Q: What surface does this nanobody cover on its target, a CoA-binding protein?

Target sequence: MIESGADLNGRAGRSAPAVAGDPTTEILKTGRTVAVVGLSSRPHRPSHGVAQYLQSAGYRVIPVNPAETEVLGQKCYARLEDIPEHVDIVDVFRRSEFVPEIVEAAIRIGARSVWMQEGVMHAEAAERGRGAGLVVIVNKCILKEHIKRFRLPAD

Starting nanobody: QWQLVESGGGLVQAGGSLRLSCTASGFILRLSLMGWYRQTAGNEREWVALIYLDVVPNYADSVKGRFTISRDNAKNTVYLQMNSLKPEDTAVYYCTASEGTSDVDYPEYWGQGTPVTVSS

Modelled complex:
Amino acid sequence: MIESGADLNGRAGRSAPAVAGDPTTEILKTGRTVAVVGLSSRPHRPSHGVAQYLQSAGYRVIPVNPAETEVLGQKCYARLEDIPEHVDIVDVFRRSEFVPEIVEAAIRIGARSVWMQEGVMHAEAAERGRGAGLVVIVNKCILKEHIKRFRLPAD
Amino acid sequence: QWQLVESGGGLVQAGGSLRLSCTASGFILRLSLMGWYRQTAGNEREWVALIYLDVVPNYADSVKGRFTISRDNAKNTVYLQMNSLKPEDTAVYYCTASEGTSDVDYPEYWGQGTPVTVSS
Repeated sequence: MIESGADLNGRAGRSAPAVAGDPTTEILKTGRTVAVVGLSSRPHRPSHGVAQYLQSAGYRVIPVNPAETEVLGQKCYARLEDIPEHVDIVDVFRRSEFVPEIVEAAIRIGARSVWMQEGVMHAEAAERGRGAGLVVIVNKCILKEHIKRFRLPAD
Repeated sequence: QWQLVESGGGLVQAGGSLRLSCTASGFILRLSLMGWYRQTAGNEREWVALIYLDVVPNYADSVKGRFTISRDNAKNTVYLQMNSLKPEDTAVYYCTASEGTSDVDYPEYWGQGTPVTVSS
């Protein structure tokens, strides 16, 4: 399996075996808490369906959206920094120009990873996050990558 | 080039069932979201159901419990099973699809529509 977004995912461009050793598989396997930045309460938005999937796969989903107070049964925070618990993955559904500030916030709160969804990419911010020790995934859907690796049953 | 081809519409008695299907062809990119909108006479198109790949369905409140969306990713075909139909379900039903980018609030691609009439 080709690791997601080889051009924009700042690891040496070399695809890792799907079975073991790749940082994307490791973060999905060991991470438990996902802060979804830009999570919408509107069901037809991609962020909503992806967050539903993450909940069904057993992740603790924490919505981050200043326009919402609750999404998918969870308290929604206006900013990453407002989250009162550890976050493993910062999953980004915001326009690419907002990525640098989100990466800085992810670094400040000690997140393990920043995951930029499809259509979200910012090369400089990705380099900054990786330089700070984060696993950074660019322009990939976390739902699709999870299915490829762990294949959940239908319903 | 690309097509979304609907089928399965028609006339049905209230309380009855219909199954719509829609096959996508000619798309270069993988369609993350497929679904259905409908348009009743004199109104704007309204969302009915959508499914992310074949794993996360969502429904408008007015159809929850009565309609079921499913998808065969290998065939690029989405289905809408419509049960317990009511006269207010009478509409032209449009198949929709999108690549599912974070900036898109509505479907990028639309079929021609298939009429459904529910008689009382």

A: It covers the target's Arg42 to Arg45 loop, the following helix from Pro46 to Tyr53, and a second helix carrying Leu143, Lys144 and Ile147. Numbering is sequential along each chain, not by an antibody scheme. All structures and binding changes here are computed, not measured.

Q: If the starting design acquires Tyr52Ala/Asn58Glu/Gly100Ile, which way does binding move?

A: Sharply downward, in the prediction. Binder Tyr52, in CDR2, lies against target Pro46, Val50, Cys141 and Leu143, while binder Asn58 hydrogen-bonds to target Gln52 and CDR3's Gly100 grazes target Pro46. The variant has no reliable placement. Stripping the ring from that hydrophobic patch is a plausible cause, though not an isolated one.

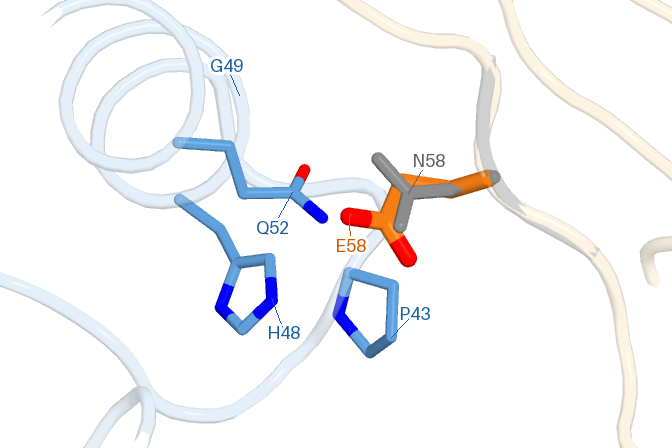
Asn58Glu overlaid on the earlier pose near target Pro43 and Gln52, with the old side chain gray, the new one orange and target residues blue. Throughout, dashed lines are the polar contacts of just the one model drawn; a bond that most other predictions lack is treated as absent in the text.

Q: Claim: Leu50Ile/Tyr52Glu/Glu99Asp binds better than the incumbent, the best design so far. Agree or disagree?

A: Disagree; it is predicted to bind far worse, and cannot be placed with confidence. Binder Leu50 normally rests on target His44, and binder Glu99 has no steady partner. A carboxylate at 52 probably suits the hydrophobic patch poorly.

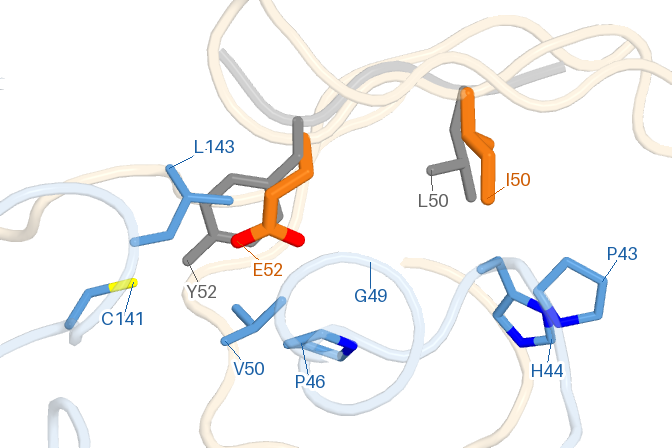
Tyr52Glu and Leu50Ile with target His44, Pro46, Val50 and Leu143.

Q: Would Tyr52Phe/Asp54Gly be a step backward?

A: No, a predicted step forward, and it becomes the incumbent. Phe52 keeps target Pro46, Val50 and Leu143 and trades Cys141 for Gly49, while binder Tyr37 gains a hydrogen bond to target His44. Position 54 has no steady contact either way. A ring without a hydroxyl may fit this nonpolar surface better, but glycine could also help the loop turn.

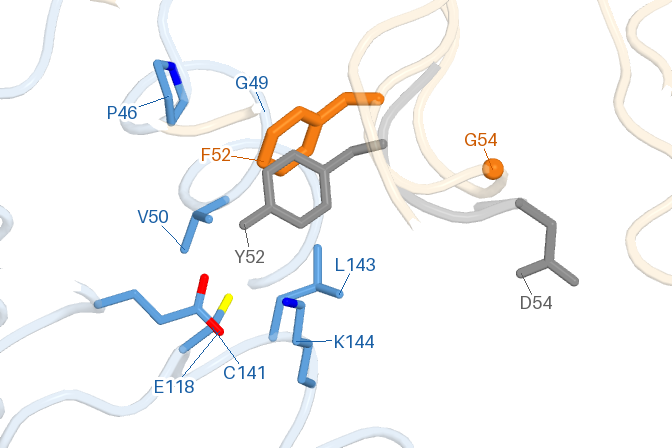
Tyr52Phe and Asp54Gly with target Pro46, Gly49, Val50 and Leu143.

Q: How should Val55Gly/Glu99Asp rank against the incumbent?

A: Far below it in predicted binding, with no trustworthy pose. CDR2's Val55 leans on target Leu143 and Ile147, and glycine has no side chain to do so. That seems the likelier cause, although binder Glu99 could matter without steadily touching the target.

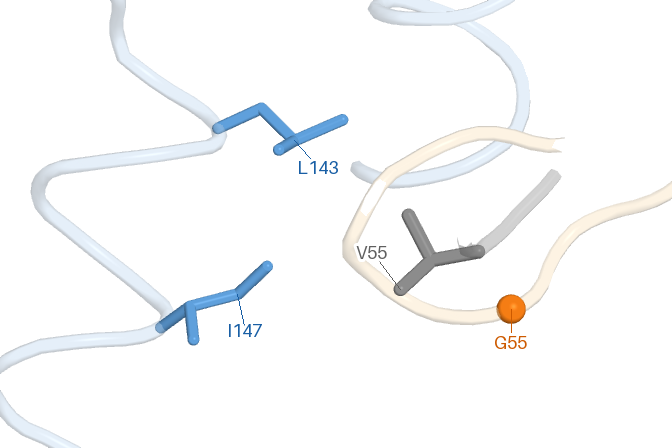
Val55Gly with target Leu143 and Ile147.

Q: What's the verdict on Leu33Asn/Val56Arg?

A: Unfavourable, with much weaker computed binding. CDR1's residue 33 loses target His44. Binder Val56 sits against target Gly49 and Gln52, whereas arginine only brushes Gln52. The pose shifts and binder Phe52 leaves target Val50, suggesting that one or both nonpolar side chains help seat the binder.

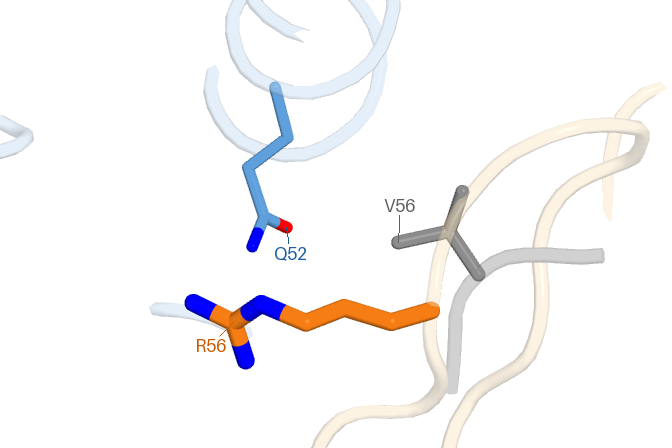
Val56Arg near target Gln52, with the old binder overlaid on the new pose.

Q: Suppose the incumbent acquires Val104His. Where does binding go?

A: Upward, by prediction, and the mutation is kept. In CDR3, valine has no steady contact and histidine just reaches target Arg95, which hardly explains the gain. The pose also shifts: binder Ser32 hydrogen-bonds to target Lys144, binder Leu33 moves from target His44 to Pro46, and binder Phe52 picks up target Cys141.

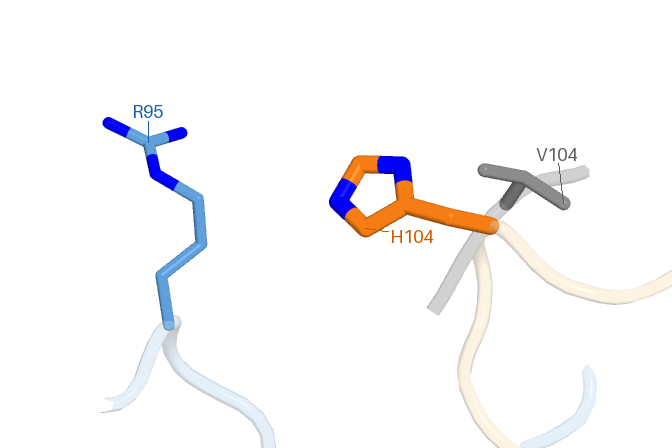
Val104His near target Arg95, with the old binder overlaid on the new pose.

Q: Claim: His104Val/Asp105Asn beats the incumbent. Agree?

A: Disagree; modelled binding is worse. The light touch on target Arg95 disappears, and binder Tyr106 leaves target Pro46. Neither residue at 105 has a steady contact in this pose, so undoing His104 is the likelier cause.

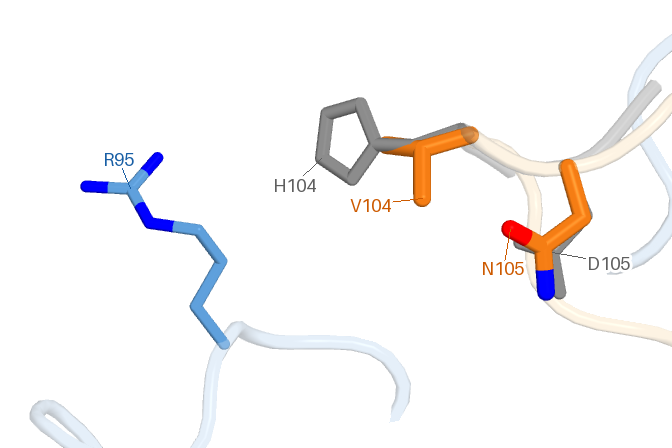
His104Val and Asp105Asn with target Arg95.

Q: Is Thr101Leu/Asp103Glu a step backward?

A: Yes, predicted binding worsens. In CDR3, Leu101 keeps the backbone hydrogen bond to target Glu118 but loses threonine's side-chain bond, meeting target Pro46 and Lys144 instead. Glu103 retains hydrogen bonds to target Ser47 and adds a salt bridge to Arg45. However, binder Phe52 loses target Val50 and Cys141, which may outweigh the new charge pair.

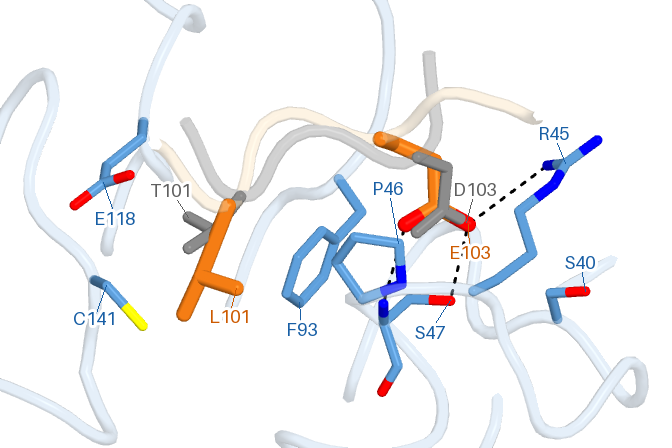
Asp103Glu and Thr101Leu with target Arg45, Ser47, Phe93 and Glu118.

Q: Where does Leu53Pro/Pro57Thr/Thr101Leu rank?

A: Above the incumbent in the predictions, so all three carry forward. CDR2's residue 53 moves from target Lys144 to Leu143, and 57 still has no steady contact. Leu101 rests on target Cys141, keeping its backbone bond to Glu118. Both new pairings are nonpolar, which may help, but this design cannot apportion credit.

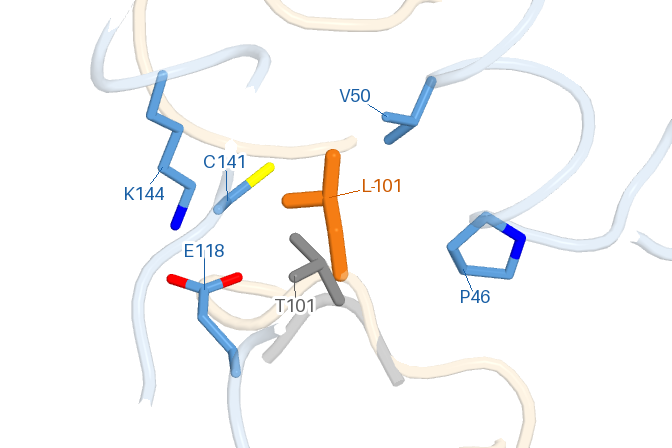
Thr101Leu with target Val50, Glu118 and Cys141.

Q: What's the verdict on Pro53Leu?

A: Unfavourable: expected binding weakens. Leucine returns from target Leu143 to Lys144, and the design falls behind even though binder Ser32 and Val55 gain contacts. This isolates a benefit from proline, perhaps because its rigid ring shapes CDR2.

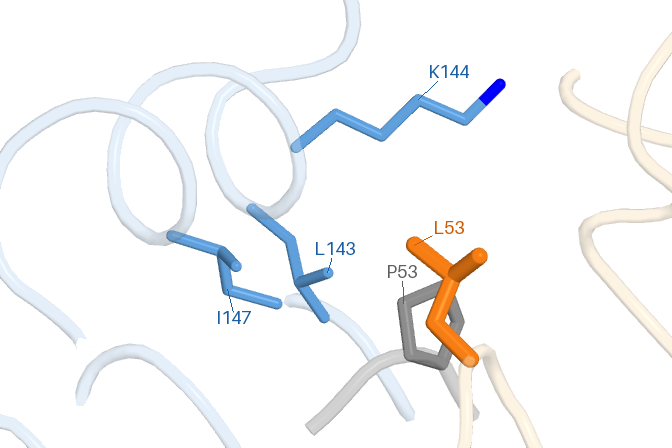
Pro53Leu with target Leu143, Lys144 and Ile147.

Q: With Pro53Trp/Ser102Met, which way would binding move?

A: Steeply downward, as modelled. Tryptophan leaves target Leu143 for Lys144 and Ile147. CDR3's Ser102 only skims target Pro46 and Glu118, whereas methionine lies against Arg95, Gly119 and Val120. The pose shifts, so the extra bulk may displace the binder.

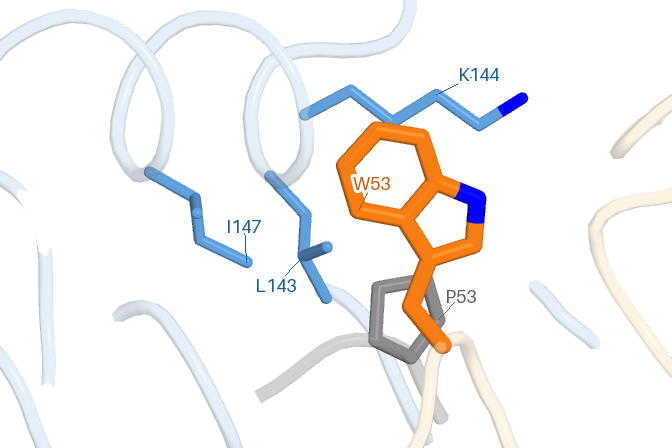
Pro53Trp with target Leu143, Lys144 and Ile147.

Q: Claim: Arg30Ser/Gly100Arg is a better binder. Agree or disagree?

A: Agree, it is predicted to bind better and becomes the incumbent. CDR1's residue 30 gives up a faint touch on target Leu152. Arg100 settles against target Glu118, which glycine only grazes, and binder Tyr106 gains packing and a hydrogen bond at target His44. Positive charge may suit that glutamate, though no salt bridge appears and either mutation could be responsible.

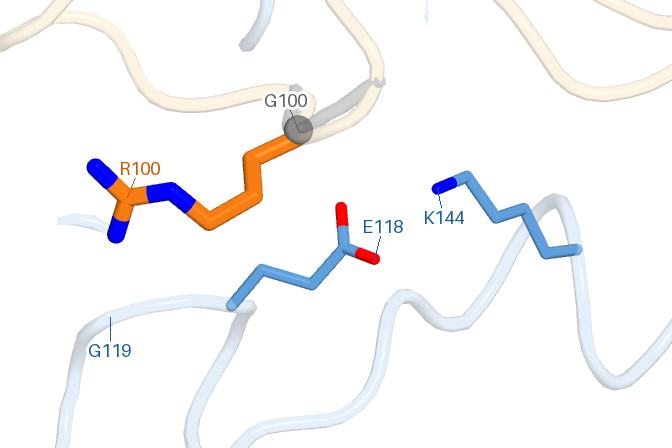
Gly100Arg with target Glu118, Gly119 and Lys144.

Q: Would Leu101Lys/Tyr106Phe set the binder back?

A: Yes, computed binding worsens greatly. Lys101 loses target Val50 and brings its positive charge close to target Lys144. Phe106 keeps target Pro46 but loses Arg45 and the hydrogen bonds to His44. Repulsion and lost bonds are both candidate causes.

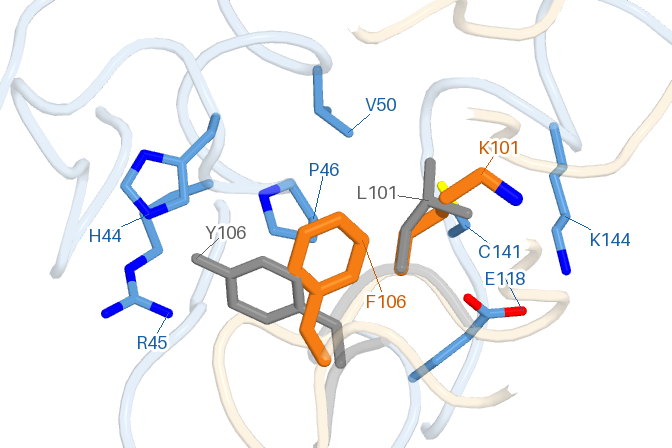
Leu101Lys and Tyr106Phe with target His44, Pro46, Val50 and Lys144.

Q: How does Leu33Asn/Pro53Ile/His104Val rank?

A: Far below the incumbent, by prediction. Asn33 scarcely reaches target Pro46, where leucine rests, and Val104 loses target Arg95. Ile53 still meets target Leu143. Removing Pro53 and His104, each favoured individually, probably contributes.

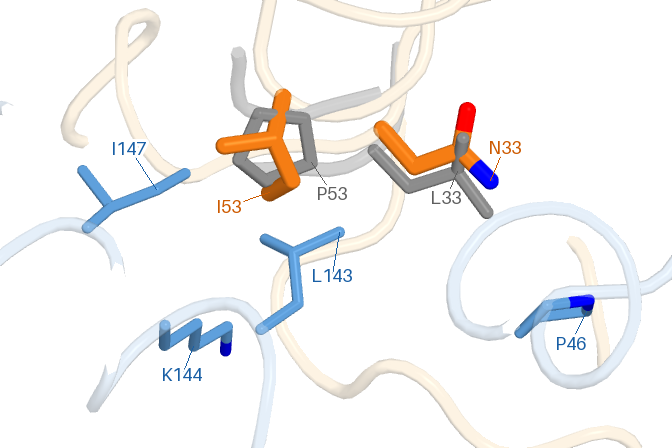
Pro53Ile and Leu33Asn with target Pro46 and Leu143.

Q: And the verdict on Leu33Asp/Pro53Tyr/Ser102Asn?

A: Unfavourable, with weaker predicted binding. Tyr53 spreads from target Leu143 onto Lys144 and Ile147, and Asn102 hydrogen-bonds to the backbone of target Glu118. But Asp33 loses target Pro46, and binder Trp47 and Tyr106 lose bonds to target His44. The gains apparently cannot offset those losses and the missing proline.

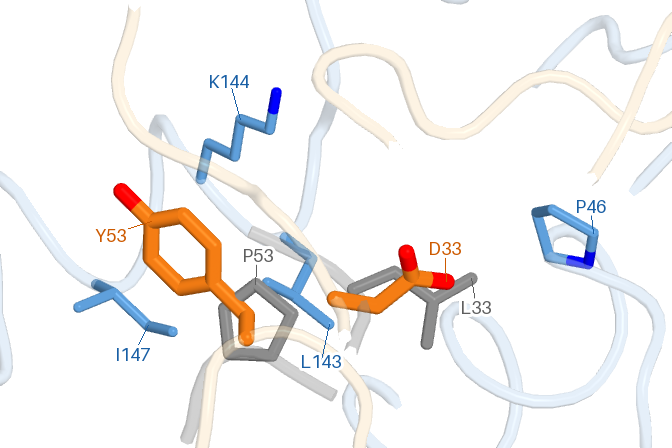
Pro53Tyr and Leu33Asp with target Pro46, Leu143, Lys144 and Ile147.

Q: If the incumbent acquires Arg100Lys/Tyr106Ala, where does binding move?

A: Probably nowhere; the prediction stays about flat and the incumbent stands. Lysine lies against target Glu118 as arginine does, while Ala106 loses target His44, Arg45 and Pro46. The contacts don't explain why this costs so little. It suggests that Leu101Lys is the more damaging half of Leu101Lys/Tyr106Phe.

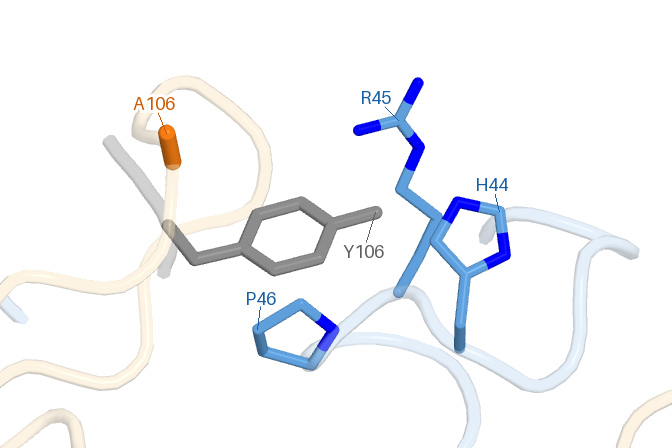
Tyr106Ala with target His44, Arg45 and Pro46.

Q: Which design is best overall?

A: The one carrying Arg30Ser/Tyr52Phe/Leu53Pro/Asp54Gly/Pro57Thr/Gly100Arg/Thr101Leu/Val104His. It has a confidently modelled interface and is predicted to bind far better than the start.

Its sequence: QWQLVESGGGLVQAGGSLRLSCTASGFILSLSLMGWYRQTAGNEREWVALIFPGVVTNYADSVKGRFTISRDNAKNTVYLQMNSLKPEDTAVYYCTASERLSDHDYPEYWGQGTPVTVSS

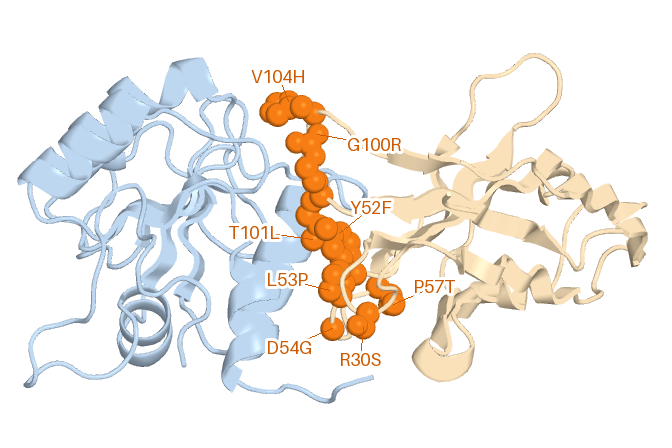
The final complex, with the target pale blue, the binder pale orange and side chains differing from the start as orange spheres.

Q: What does this target want from a binder?

A: The predictions favour a nonpolar centre: binder Phe52 and Leu33 on target Pro46, binder Pro53 on target Leu143, binder Val56 on target Gln52 and Tyr53, and binder Leu101 on target Val50 and Cys141. Around it, binder Asn58 and Asp103 hydrogen-bond to target Gln52 and Ser47 respectively, binder His104 meets target Arg95, and arginine or lysine at 100 lies against target Glu118. Only Pro53 and His104 are supported by single mutations, and Tyr106 looks replaceable despite its contacts.

Judging from combined mutations, the predictions disfavour losing the ring at 52, glycine at 55, polar or charged residues at 33 and 56, bulky aromatics at 53, and positive charge at 101 beside target Lys144. They favour preserving the central fit over adding contacts that disturb it.